Engineer: How does a small helical binder grip a surface where hydrophobic side chains lie among charged and polar ones? The target is stage III sporulation protein AB from Frisingicoccus sp., or possibly one domain of it.

Target sequence: MLWMKVIGTGLIFAGCSFVGWQKGALLRKRICFLQEMVHSLVLFKSIAGTYRLPLEVIFERISLQTQKPVSDFYSCLAGHFKRKDQPESVVIWQETIQEKGDLFDQDDKEFFMRLGDFMGIQDVHAQSEAVEACICQLSERTARLEKERPEREKVYRAVAWTIGGFLIILFI

Starting 76-residue minibinder: SELEFLRSIIENIDQSEPTARAAVRTLRRSLEQIGDPRIAREAAEEALTRLRASPYASEELIRELEELLEEYSRRA

Predicted starting complex, target first:
């Protein structure tokens, strides 16, 4: 009986610790994804400003210069521009985000849907300015999440210490 | 054309503080993909010069570009 209680308490502690670690890993994954998206926007601004290429080719180049899963997103996006009955660029952007919705955290989806407004701009200089605004907004969003990560890790550590301390006292 | 592309990334250093941070990170990754370290060194030198003249410079970004310049100067 006592040994079953000790084993049960140990399993609960291990389970709580694992859940806390996993939530920290998910936040890190989200931050890395957002940073890669910022990188892709800088690439878009530079490629579009340097070369006069169709959007399909620009997004193909971005997919080759970014890491998964962002490269997969841009590859899919470029594929949609190859269709004969293609809608407006903004619509293609938004449809691709919905199609690849599992790549995006739910809190970020609406933000990325609005980010596509630069797709409707025909003037290269005006588009560059719109993309610049997008880079700033996304960079600030990412920076806020990076500040939150150390605080969440502190909470996980504090919970583990509290549980560990309680267990030690219980077994004295 | 590679140098012209790298220069377009470097132009982002003067846009804003968040964009300058993004540009430096993007430049580091783009330089890793460039096969000629002489081009990479030249781009790093140009980026550092522009960052030091920029109102959005920070010591962190300057140090990062100095490290890049040292790395590619050794390889060139």
């Amino acid at each position: 009986m006592l040994w079953m209680k000790v084993i049960g308490t140990g399993l609960i502690f291990a389970g709580c610790s694992f859940v806390g670690w996993q939530k920290g890993a998910l936040l890190r994954k989200r931050i890395c994804f957002l940073q890669e998206m910022v990188h892709s926007l800088v690439l878009f601004k530079s490629i579009a400003g340097t070369y006069r290429l169709p959007l399909e080719v620009i997004f193909e180049r971005i997919s080759l210069q970014t890491q998964k899963p962002v490269s997969d997103f841009y590859s899919c996006l470029a594929g949609h521009f190859k269709r004969k009955d293609q809608p407006e660029s903004v619509v293609i952007w938004q449809e691709t985000i919905q199609e690849k919705g599992d790549l995006f955290d739910q809190d970020d989806k609406e933000f990325f849907m609005r980010l596509g407004d630069f797709m409707g701009i025909q003037d290269v200089h005006a588009q560059s300015e719109a993309v610049e605004a997008c880079i700033c907004q996304l960079s600030e969003r990412t920076a806020r999440l990076e500040k939150e990560r150390p605080e969440r890790e502190k909470v996980y550590r504090a919970v583990a210490w509290t549980i560990g301390g309680f267990l030690i006292i219980l077994f004295i | 054309s590679e140098l012209e592309f790298l220069r377009s990334i470097i132009e982002n250093i003067d846009q804003s503080e968040p964009t300058a941070r993004a540009a430096v990170r993007t430049l580091r990754r783009s330089l890793e993909q460039i096969g000629d370290p002489r081009i990479a060194r030249e781009a790093a030198e140009e980026a550092l010069t522009r960052l030091r003249a920029s109102p959005y410079a920070s010591e962190e970004l300057i140090r990062e570009l100095e490290e890049l310049l040292e790395e590619y100067s050794r390889r060139a």

Analyst: Every structure and binding effect discussed here is a computational prediction, not a measurement. Each variant is compared with its parent, the best design so far.

Engineer: Take the binder swaps F5M, Q15N and A22R. F5, in helix 1, rests on target S46 and I47, loop residue Q15 meets target E132, and A22, in helix 2, grazes target V38, V42, I135 and S139.

Analyst: The variant scores far below the parent and has no reliable placement. Arginine may crowd the interface, but no swap is isolated.

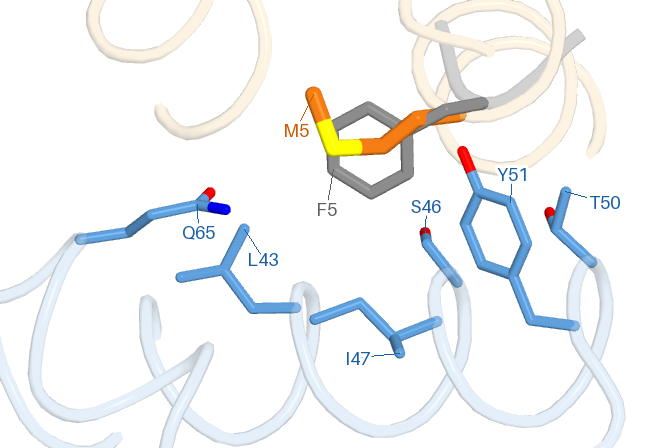
F5M overlaid on the parent's pose near target S46 and I47, with the old side chain gray, the new orange and target residues blue. In every panel, a dashed line is a polar contact in that particular model; a bond that most other predictions lack is treated as absent in the text.

Engineer: What about S16E and P18Y? In the binder's loop, S16 hydrogen-bonds to target E132, while P18, in helix 2, touches target C136.

Analyst: Predicted binding is greatly reduced. E16 only brushes target C136, and Y18 meets target S139 and A143. Glutamate may be repelled by the target's acidic E132.

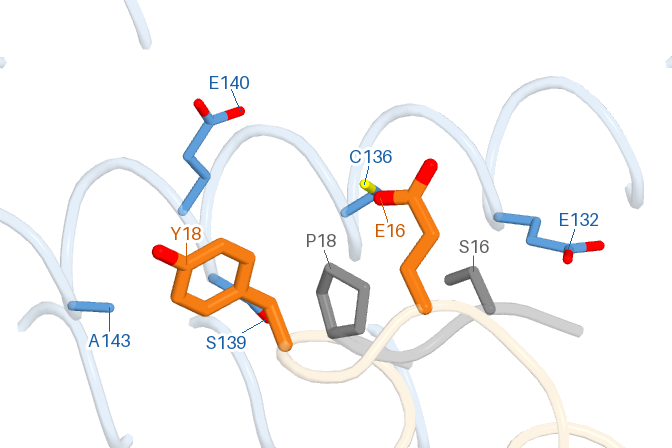
S16E and P18Y near target E132, C136, S139 and A143.

Engineer: And I9V with Q15N? Binder I9, in helix 1, lightly touches target V42 and S46, and Q15 lies against target E132.

Analyst: A predicted loss, although N15 adds a hydrogen bond to E132. The shorter valine no longer reaches V42, possibly costing hydrophobic contact.

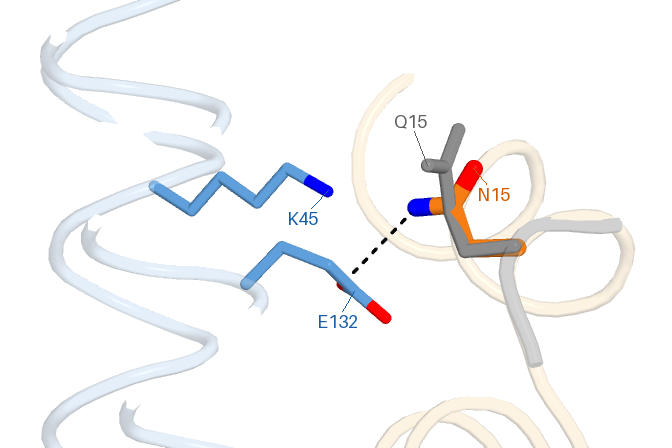
Q15N beside target K45 and E132.

Engineer: Consider I9Y, P18N and Q33R. Binder I9 skims target V42 and S46, P18 meets target C136, and Q33, in helix 2, just reaches target Q65.

Analyst: This is predicted to bind far worse. No dependable pose emerges, so contacts cannot explain why.

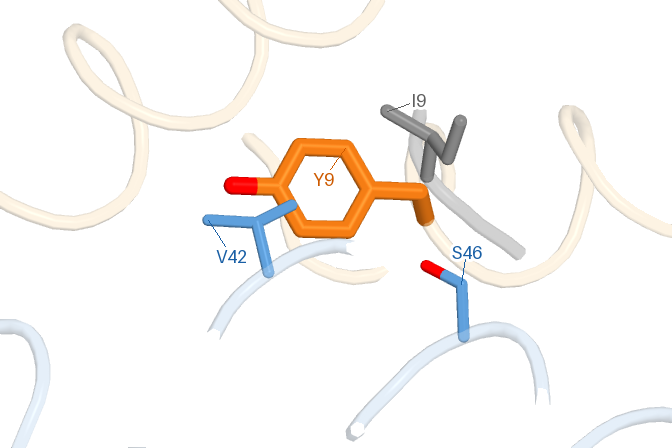
I9Y overlaid on the parent's pose near target V42 and S46.

Engineer: How about S1T, F5L and T26D? The binder's S1 backbone hydrogen-bonds to target Y51, and F5 covers target S46 and I47. T26, in helix 2, hydrogen-bonds to target H39 and touches V42 and L43.

Analyst: A large predicted loss, with the placement uncertain. Burying aspartate's charge beside valine and leucine could be costly, though the other swaps may contribute.

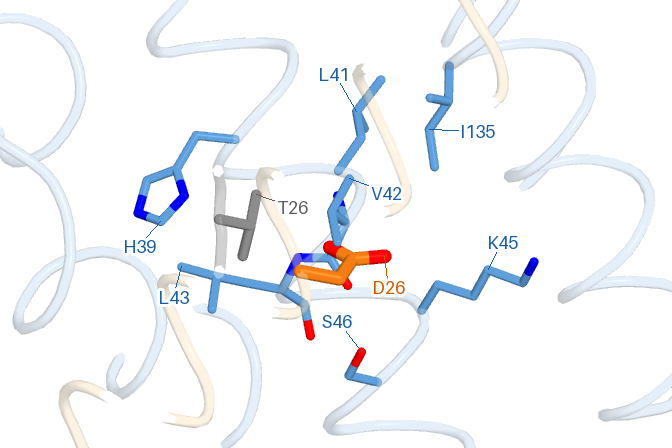
T26D overlaid on the parent's pose near target H39, V42 and L43.

Engineer: What of Q15H and Q33Y, where the binder's glutamines rest on target E132 and graze target Q65, respectively?

Analyst: Predicted binding is improved, making this the parent. H15 hydrogen-bonds to E132 and touches target C136, while Y33 lies against Q65. Binder F5 also gains target T50 and Y51, and I9 settles on target V42, though some hydrogen bonds disappear elsewhere. The rings plausibly offer more packing surface, but neither earns sole credit.

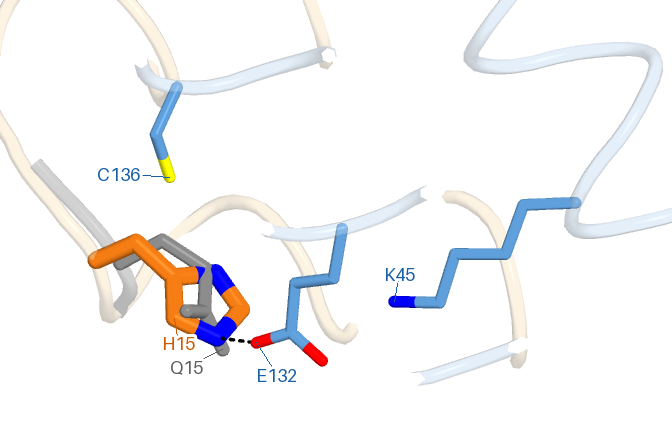
Q15H near target K45, E132 and C136, with the old binder overlaid on the new pose.

Engineer: Now S8N, H15K and E32A. Binder S8, in helix 1, hydrogen-bonds to target S46, and H15 to target E132. E32, in helix 2, has no lasting contact.

Analyst: The variant scores above the parent and replaces it. N8 hydrogen-bonds to target T50, K15 forms a salt bridge with E132, and A32 stays off the target. Charge pairing and asparagine's longer reach may both help.

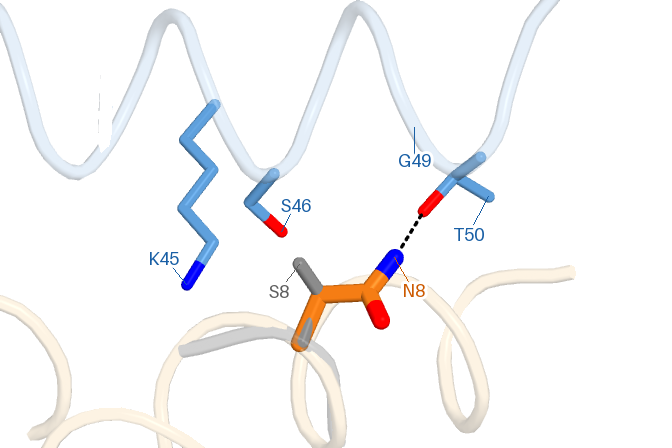
S8N near target S46 and T50.

Engineer: What do F5L, P18K and Y33H do? Binder F5 now spans target L43, S46, I47, T50 and Y51. P18 sits against target S139, E140 and A143, and Y33 against target Q65.

Analyst: They greatly reduce predicted binding. L5 retains only S46 and I47, H33 leaves Q65, and K18 keeps proline's partners. Lost aromatic packing is a likely cause.

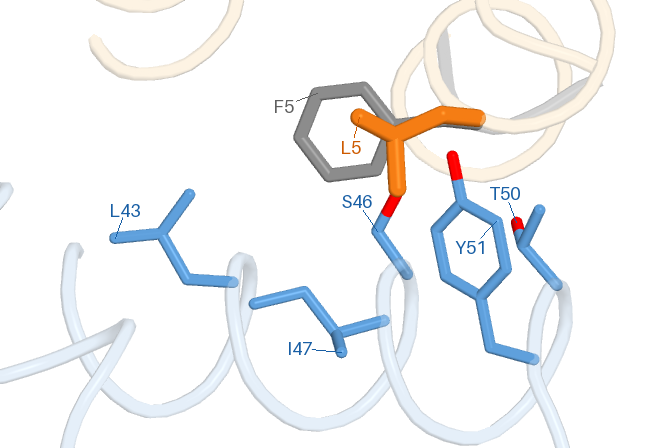
F5L among target L43, S46, I47, T50 and Y51.

Engineer: And E4Q with T19P? Binder E4, in helix 1, touches target T50, while T19, in helix 2, skims target I135, C136 and S139.

Analyst: That pair scores below the parent. Q4 keeps T50 and P19 meets C136, but binder K15 loses its salt bridge. Proline restricts the backbone and may reshape the neighboring loop.

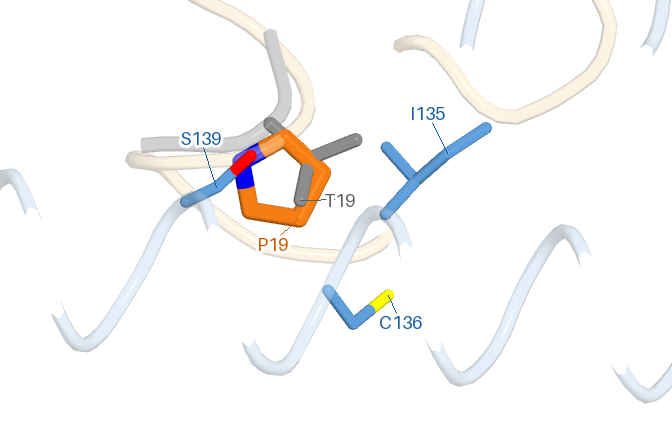
T19P near target I135, C136 and S139.

Engineer: Take S1Y and R29K. Binder S1 brushes target T50 and Y51. R29, in helix 2, forms a salt bridge with target E36 and leans on H39.

Analyst: The predicted loss is large. Yet both new residues keep the same interactions, so the contacts leave it unexplained.

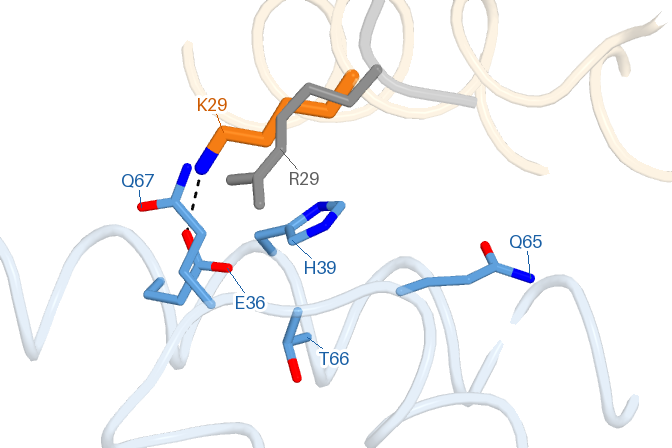
R29K near target E36 and H39.

Engineer: What about R25S and L31A in the binder's helix 2? R25 grazes target Q35, and L31 has no steady target partner.

Analyst: The variant is predicted to bind worse. Neither replacement holds a target contact, and binder N12 loses its hydrogen bond to target K45. Smaller side chains might loosen the binder's own fold.

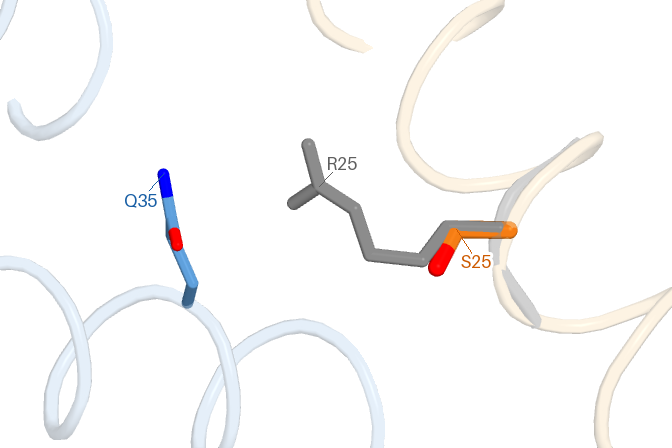
R25S beside target Q35.

Engineer: How do F5S and P18T fare? Binder F5 covers the patch from target L43 to Y51, and P18 meets target S139, E140 and A143.

Analyst: They score far below the parent. S5 hydrogen-bonds to the target but abandons L43, I47 and Y51, while T18 loses E140. Polar bonds seem a poor substitute for the ring's coverage.

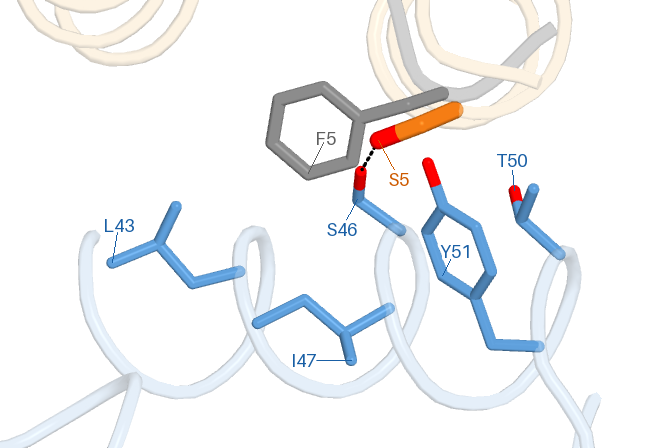
F5S among target L43, S46, I47, T50 and Y51.

Engineer: And F5N, on that same patch, with N12M? Binder N12, in helix 1, hydrogen-bonds to target K45.

Analyst: Predicted binding is reduced. N5 hydrogen-bonds to target T50 and touches Y51 but misses L43 and I47. M12 trades its hydrogen bond for packing against target K45, E132 and I135, which apparently cannot offset what is lost.

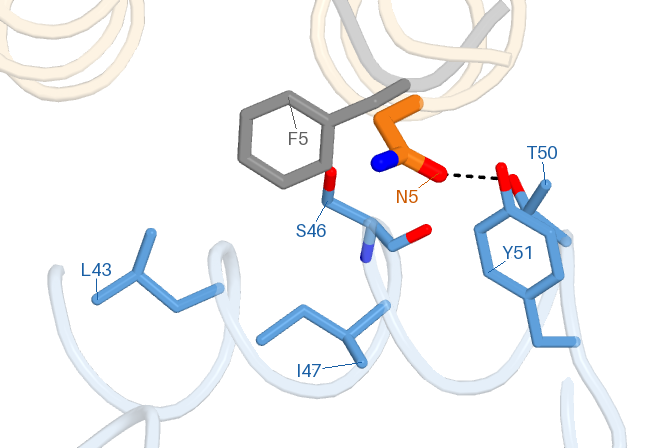
F5N among target L43, S46, I47, T50 and Y51.

Engineer: Consider N8S, S30T and Y33E. Binder N8 hydrogen-bonds to target T50. In helix 2, S30 skims target L43 and Q65, and Y33 rests on Q65.

Analyst: Together they bring a predicted loss. S8 bonds to target S46 instead, T30 grazes only L43, and E33 leaves Q65. Binder T26 also slips off L43, suggesting a looser fit along that helix.

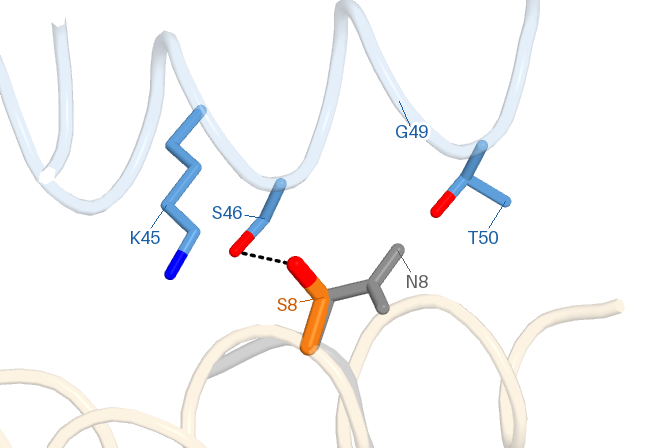
N8S near target S46 and T50.

Engineer: What about A22G and S30A? Binder A22 lightly touches target V38 and S139, as S30 does target L43 and Q65.

Analyst: This is predicted to bind far worse, with no trustworthy pose. Glycine's flexibility may destabilize helix 2, though the swaps cannot be separated.

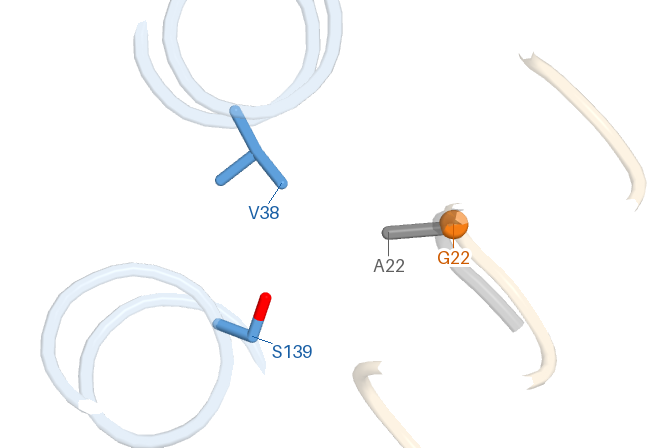
A22G overlaid on the parent's pose near target V38 and S139.

Engineer: Which design is best overall?

Analyst: The one carrying S8N, Q15K, E32A and Q33Y. It scores far above the start, and its interface is confidently predicted.

Final sequence: SELEFLRNIIENIDKSEPTARAAVRTLRRSLAYIGDPRIAREAAEEALTRLRASPYASEELIRELEELLEEYSRRA

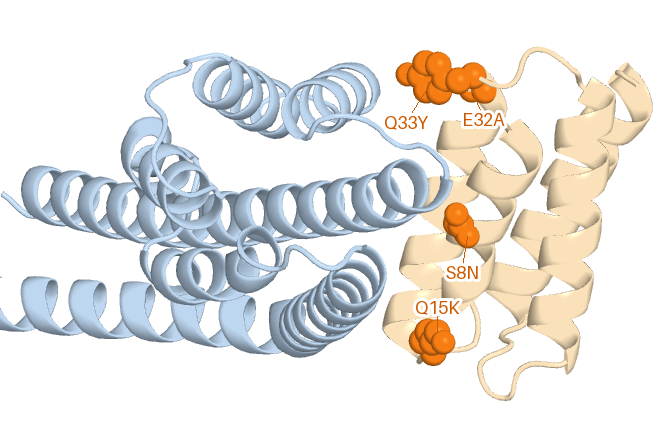
The final complex, with the target pale blue, the binder pale orange and side chains that differ from the start as orange spheres.

Engineer: So what does this target want from a binder?

Analyst: The predictions favor aromatic packing at both ends of the binder's contact stretch, with F5 on the patch around target I47 and Y33 on target Q65. They favor positive side chains facing the acids, K15 at target E132 and R29 at target E36. Neutral polar N8, N12 and T26 hydrogen-bond to target T50, K45 and H39, respectively, while binder I9 and P18 supply nonpolar packing.

They disfavor variants that remove the binder's ring at 5 or proline at 18, put acids at 16, 26 or 33, introduce proline at 19, or replace A22 with arginine or glycine. Because the swaps all come in groups, each preference remains an inference.